The surface that this minibinder covers on the regulatory protein AsnC consists of an exposed β-strand edge, a neighboring helix rich in acidic residues, and a hydrophobic patch that extends into the loop after the strand. Every structure and binding effect described here is a computational prediction, not a measurement.

Target sequence: MQNDETDQQLLALLRENARRPVADLARRLGLARTTVQARLERLETTGVITGYTLRTSVNARPPLQATVLISIEPRTGPEVLARLRSLPGVEVVHTTSGRFDLLAQVVAHTTSELDETIDRIGEARGVRSSESLIHLATKLDRQGH

Starting binder, 63 residues: SKKQRVVARLLDEGLSVVADMERDGDRATATVTVEVDPRLAEPEQVALAKEIAFSQAERFLAR

Co-folded model of the target and the binder:
């Protein structure tokens, strides 16, 4: 119980800034540096921390985006998901409630790339319908953890 | 039947591009509606919206 709470606090600090030095983590948590090091190593080796990633500027990210809402035929979920996983422009897929079954977030560096990804989604076997919402302007972008 | 739709719309900024596509048996239809207020709409957004909508319509009809 207490180990889980300390681990949760450590994870929260790393979610804010994964480059926090061990000395800073130890100071904030009221722990010895060696204790923090050991917890980090355990979280990494046991797979609680599976990896680290980057948040980059908009210039380093694909500039074009679309949201694709997808309705599928009965019993085609695994086939459709496999197709979506195969598309490098598909960043996120959710199952949803409402009129649609799936929501995909699509990114691309060029209009041709965006167009091709949307086309491959729409033609996929098991996809009954799709609606692609092209992102034209971003009016608010709050980065969270 | 199979349906596809592409929406690129900013009504307050003078741009609406919608492609509606449907295949029902041997028949396929595609309708692209473009509404642009040239005093308001950003040319780059218009170009993006039109390119995707017309390309998707053409691809759908060719299937």
């Amino acid at each position: 119980m207490q180990n889980d709470e300390t681990d949760q606090q450590l994870l929260a600090l790393l979610r804010e800034n994964a480059r926090r030095p061990v000395a800073d983590l130890a100071r904030r948590l009221g722990l010895a540096r060696t204790t923090v090091q050991a917890r980090l190593e355990r979280l990494e080796t046991t797979g609680v921390i599976t990896g680290y990633t980057l948040r980059t500027s908009v210039n380093a990210r694909p500039p074009l985006q679309a949201t694709v809402l997808i309705s599928i035929e009965p019993r085609t979920g695994p086939e459709v998901l496999a197709r979506l996983r195969s598309l490098p422009g598909v960043e996120v897929v959710h199952t949803t409630s409402g009129r649609f079954d799936l929501l995909a977030q699509v990114v691309a560096h060029t209009t041709s790339e965006l167009d091709e990804t949307i086309d491959r989604i729409g033609e996929a076997r098991g996809v009954r319908s799709s609606e692609s919402l092209i992102h034209l302007a971003t009016k608010l972008d709050r980065q969270g953890h | 039947s199979k349906k596809q739709r592409v929406v690129a719309r900013l009504l307050d900024e003078g741009l609406s591009v919608v492609a509606d596509m449907e295949r029902d048996g041997d028949r396929a239809t595609a309708t692209v509606t473009v509404e642009v207020d040239p005093r308001l709409a950003e040319p780059e957004q218009v170009a993006l919206a039109k390119e995707i909508a017309f390309s998707q319509a053409e691809r759908f009809l060719a299937r």

The binder's first strand pairs with target Arg128 to Ile134 through the backbones of Lys3, Arg5 and Val7. The binder's helix lays Leu48 and Ile52 on the hydrophobic patch and turns Ser55, Gln56, Arg59 and Arg63 toward target Asp115, Asp119 and Glu123. Each variant is compared with its parent, the best design so far.

Once V6Q and Q56H are in the sequence, predicted affinity is far lower. In the parent, Val6 rests on target Ile134, while Gln56 hydrogen-bonds to both the backbone and side chain of target Asp115. The variant cannot be placed reliably, so the loss could reflect a polar group on a hydrophobic surface, a ring unable to reproduce the amide's bonds, or both.

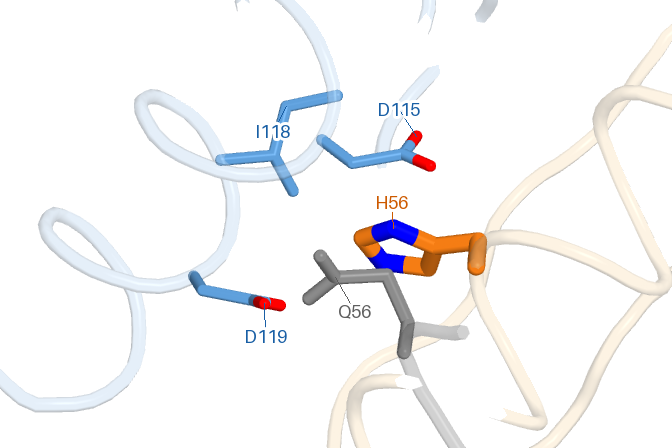
Q56H, with the old side chain in gray, the new one in orange, and target Asp115, Ile118 and Asp119 in blue. Throughout, dashed lines are the polar contacts of just the one model drawn; some don't hold up in repeat predictions, and the text doesn't count them.

K3E with R63K is computed to be strongly unfavorable. Binder Glu3 keeps the backbone pairing but loses contact with target Ser129. Binder Lys63 forms a salt bridge to target Glu123 in place of arginine's salt bridge and hydrogen bond to Asp119. Conserving charge thus need not conserve contacts, although the two substitutions cannot be judged separately.

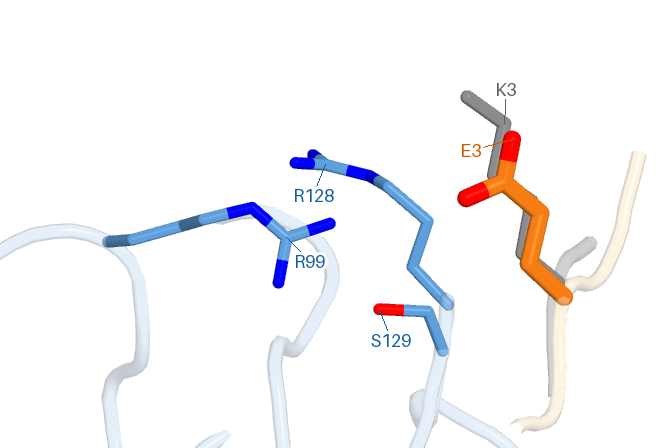
K3E beside target Arg99, Arg128 and Ser129.

The R5I and E51L variant is one to drop, predicted to bind far worse. Isoleucine cannot make the salt bridge from binder Arg5 to target Glu131, and leucine replaces a glutamate lying against target Thr111. No dependable model of the complex emerges to show which matters.

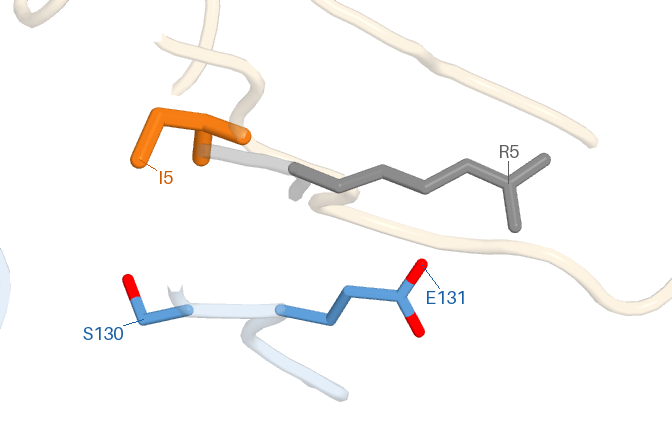
R5I beside target Ser130 and Glu131.

The K3T and V6S variant is expected to bind less strongly. Binder Thr3 preserves the backbone bonds but leaves target Ser129, and Ser6 only grazes target Ile134, against which valine packs. Serine is smaller, more polar and less inclined to form a strand, which may account for part of the loss.

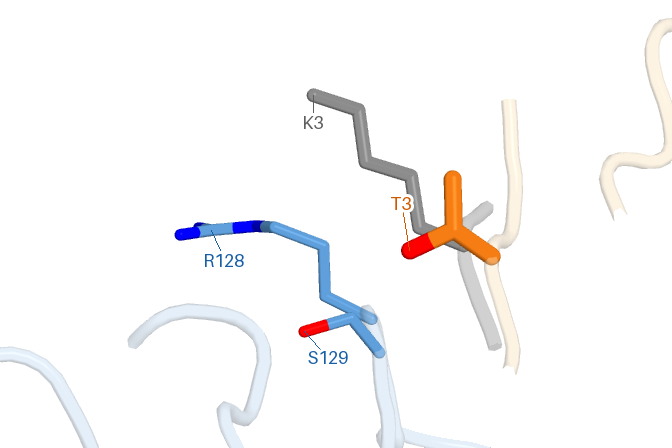
K3T beside target Arg128 and Ser129.

The binder with V7N should, by prediction, bind about as avidly as the parent, which stays. Asn7 retains valine's contacts and adds a hydrogen bond to target Glu131, while binder Arg5 loses its salt bridge to the same residue. Binder Leu48 also loses some packing as other contacts form along the helix. The exchanges appear to cancel.

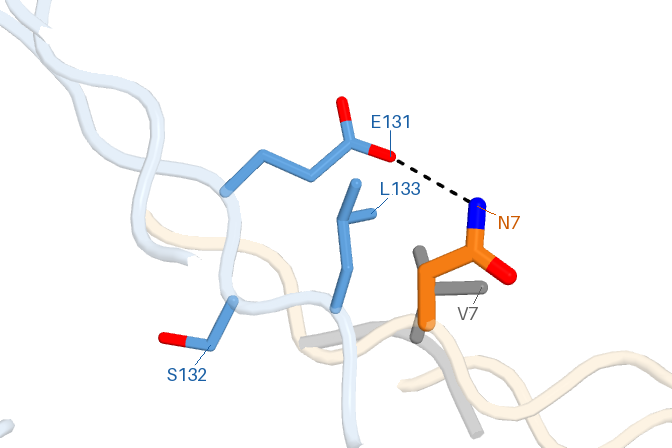
V7N beside target Glu131, Ser132 and Leu133.

Modelling of K2L with A8E places the variant below the parent. Binder Lys2 hydrogen-bonds to the target backbone at Gly122, Glu123, Ala124 and Val127, around the end of the helix, and leucine makes none of these bonds. Binder Glu8 keeps alanine's contacts with target Ile134 and Leu136 but brings a charge against them. Either change could be costly.

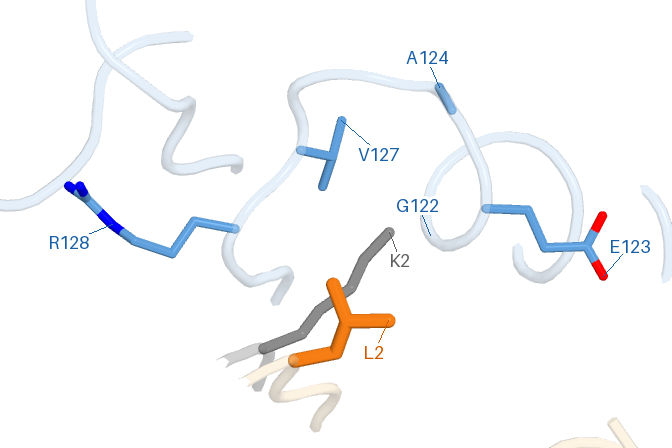
K2L beside target Gly122, Glu123, Ala124, Val127 and Arg128.

With L10F and E42D in place, predicted affinity is higher, and both substitutions pass into the new parent. Binder Phe10 has less contact with target Leu136 than leucine does; binder Leu15 now packs there, while Ala8 loses its contact. Position 42 has no steady target partner before or after. Repacking around Leu136 may help, but the contacts do not clearly explain the gain.

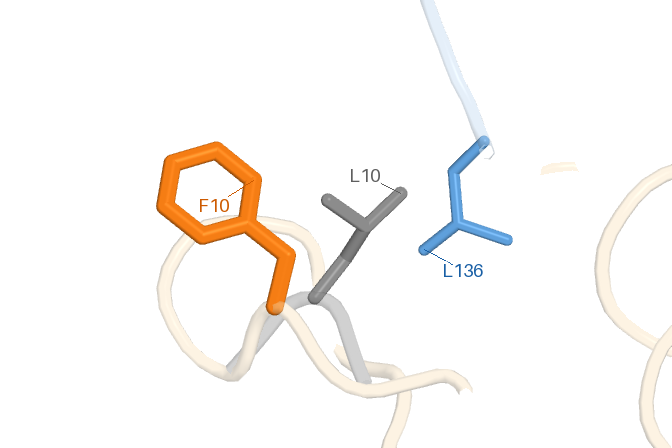
L10F beside target Leu136.

The computed effect of K2R with S55L is unfavorable. Binder Arg2 keeps lysine's bonds to the target backbone, whereas Leu55 replaces serine's hydrogen bond to target Asp115 with simple packing. That carboxylate also loses its hydrogen bond from binder Gln56 and its salt bridge from Arg59. Covering a charge while removing its polar partners is a plausible cause.

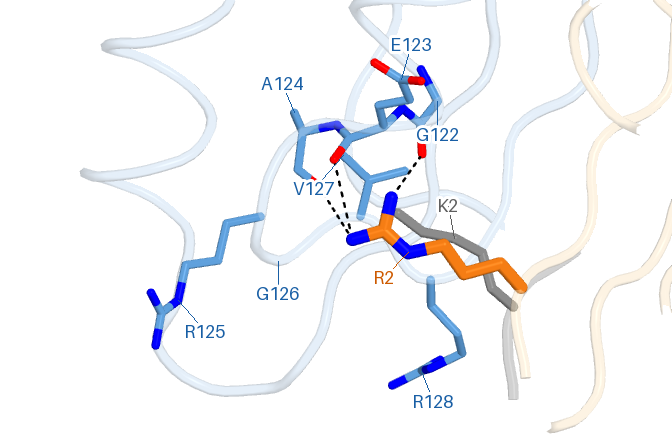
K2R beside the target segment from Gly122 to Arg128.

The Q45H variant brings no predicted gain or loss and is not carried forward. Binder His45 still lies against target Leu136, adding a hydrogen bond to its backbone and a contact with Ala137. Glutamine makes that bond in some models too, so histidine may offer little that is new.

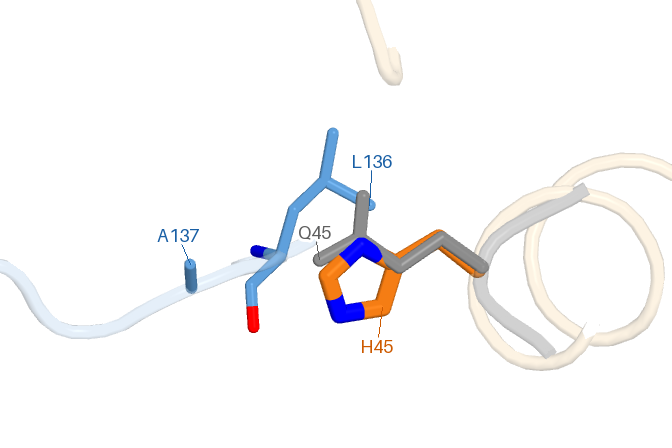
Q45H beside target Leu136 and Ala137.

The R5E variant is predicted to bind much less strongly. Binder Arg5 pairs with the target strand and lies against Glu131; with glutamate there, no convincing bound arrangement is found. This parent shows no salt bridge at the site, so repulsion between neighboring carboxylates is a likelier explanation than a broken ion pair.

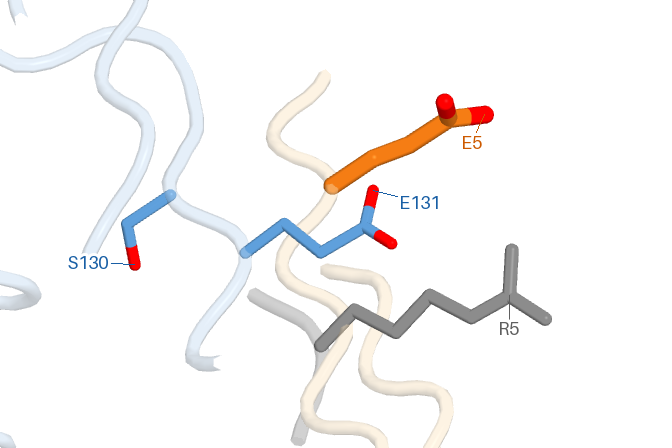
R5E, laid onto the parent's pose, beside target Ser130 and Glu131.

The binder with K3E and Q56H is expected to bind far less avidly than the parent. The substitutions replace the lysine touching target Ser129 and the glutamine bonded to target Asp115, and the binding mode becomes uncertain. Each has already accompanied a large loss, which casts suspicion on both without isolating either.

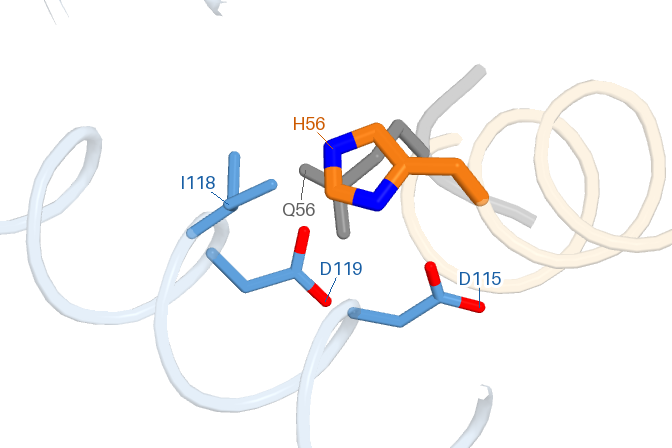
Q56H beside target Asp115, Ile118 and Asp119.

Computation places V7R far below the parent. Binder Val7 sits in the paired strand against target Glu131 and Leu133. Arginine might seem a natural partner for the glutamate, yet the variant has no well-defined position on the target. Since asparagine is tolerated here, length or positive charge, perhaps close to binder Arg5, is a more probable obstacle than polarity.

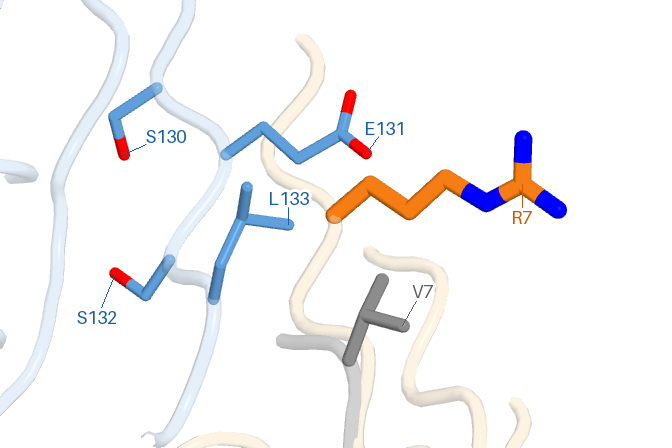
V7R, laid onto the parent's pose, beside target Ser130 to Leu133.

Once Q4R is introduced, predicted affinity rises, and this variant becomes the parent. Binder Gln4 only brushes target Ile118, Gly122 and Ser130. Arg4 settles against Gly122 and forms salt bridges to Asp119 and Glu123. The gain belongs to this one substitution, probably because a longer, cationic side chain reaches the acidic helix from a previously underused strand position.

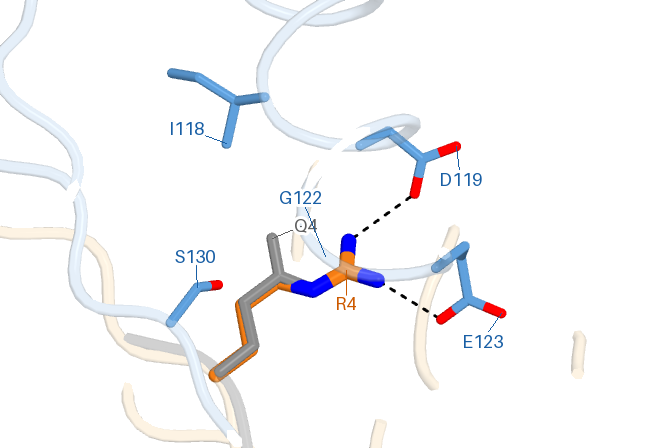
Q4R among target Ile118, Asp119, Gly122, Glu123 and Ser130.

Q45L has essentially no computed effect on binding, and the parent stays. Binder Leu45 keeps the packing against target Leu136 but gives up the hydrogen bond to its backbone, while binder Leu48 loses touch with target Ile134. Taken with the histidine result, this suggests that the bond is dispensable.

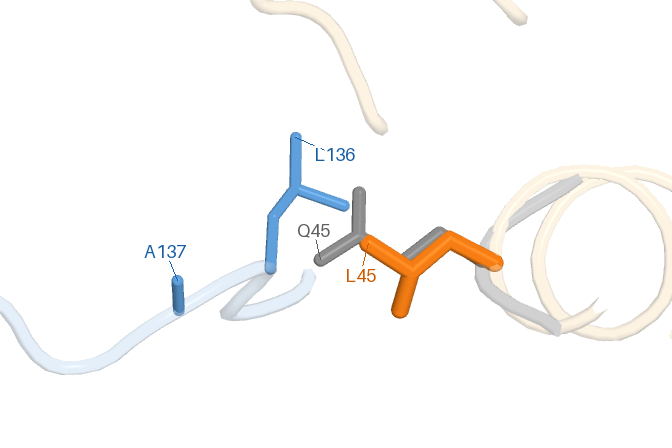
Q45L beside target Leu136 and Ala137.

The L11P and S55R variant shows neither gain nor loss in predicted binding and is set aside. Binder position 11 lies in a loop and has no lasting target contact with either residue. Binder Arg55 exchanges serine's hydrogen bond to target Asp115 for a salt bridge. Unlike leucine, it still offers the carboxylate a polar partner, which may explain why its bulk is accepted.

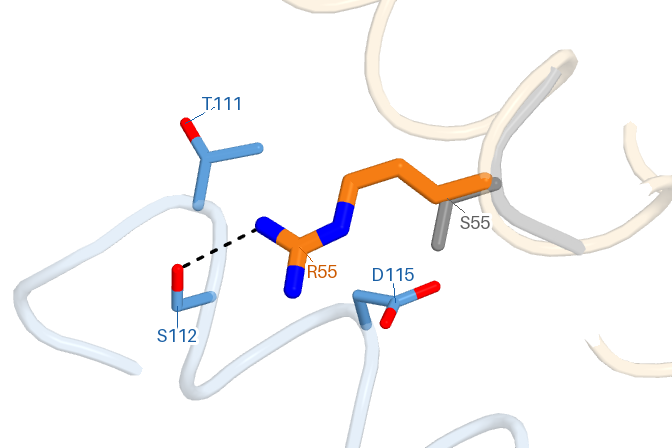
S55R beside target Thr111, Ser112 and Asp115.

The F10L and R63E variant is modelled as binding far less strongly. Restoring binder Leu10 returns the original packing around target Leu136, without binder Leu15. Binder Glu63 puts a negative charge near target Asp119 and Glu123, where arginine forms salt bridges, and binder Arg4 also loses its bridge to Glu123. Repulsion probably contributes heavily, though the reversion may add to the loss.

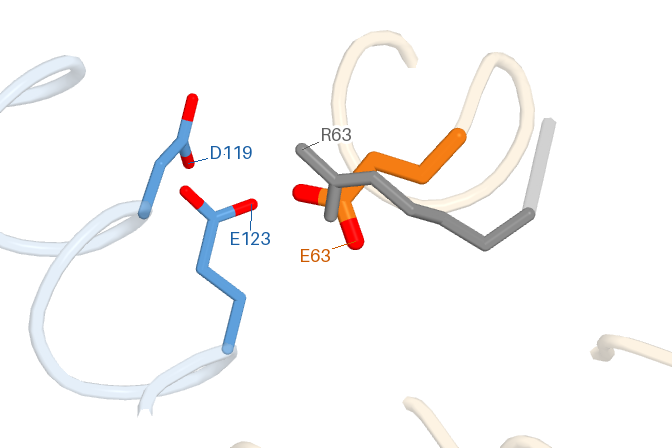
R63E beside target Asp119 and Glu123.

The best design overall carries Q4R, L10F and E42D. Its interface is modelled with confidence, and it is predicted to bind far better than the starting binder.

Final sequence: SKKRRVVARFLDEGLSVVADMERDGDRATATVTVEVDPRLADPEQVALAKEIAFSQAERFLAR

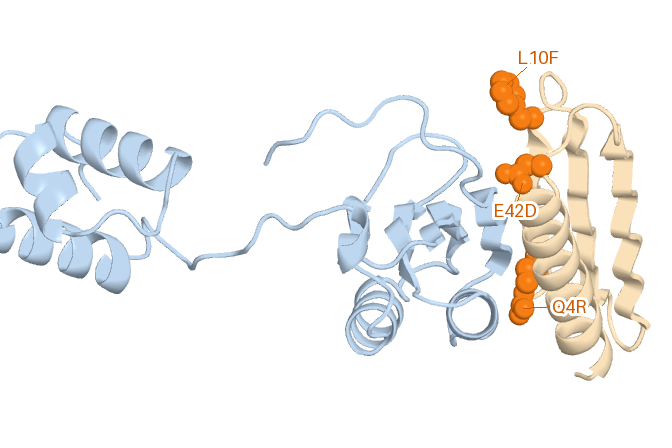
The final complex, with the target in pale blue, the binder in pale orange, and the side chains changed by Q4R, L10F and E42D as orange spheres.

The predictions favor a binder that pairs with the target's strand edge through positions 3, 5 and 7 and meets its acidic helix with positive charge. Binder Arg4, Arg59 and Arg63 supply that charge, with the clearest evidence for Arg4. Target Asp115 appears best served by polar partners: glutamine at binder position 56, and serine or arginine at 55. Nonpolar binder residues at 6, 8, 15, 48 and 52 cover the patch around target Ile134 and Leu136. Binder Phe10 and Asp42 are supported only as a pair, while position 45 accepts glutamine, histidine or leucine.

The substitutions most clearly to avoid are glutamate at binder position 5, where arginine is favored, and arginine at 7, where compact valine or asparagine fits. Evidence from paired substitutions argues more tentatively against acidic residues at 3, 8 and 63, polar residues at 6, leucine at 2 or 55, and histidine at 56.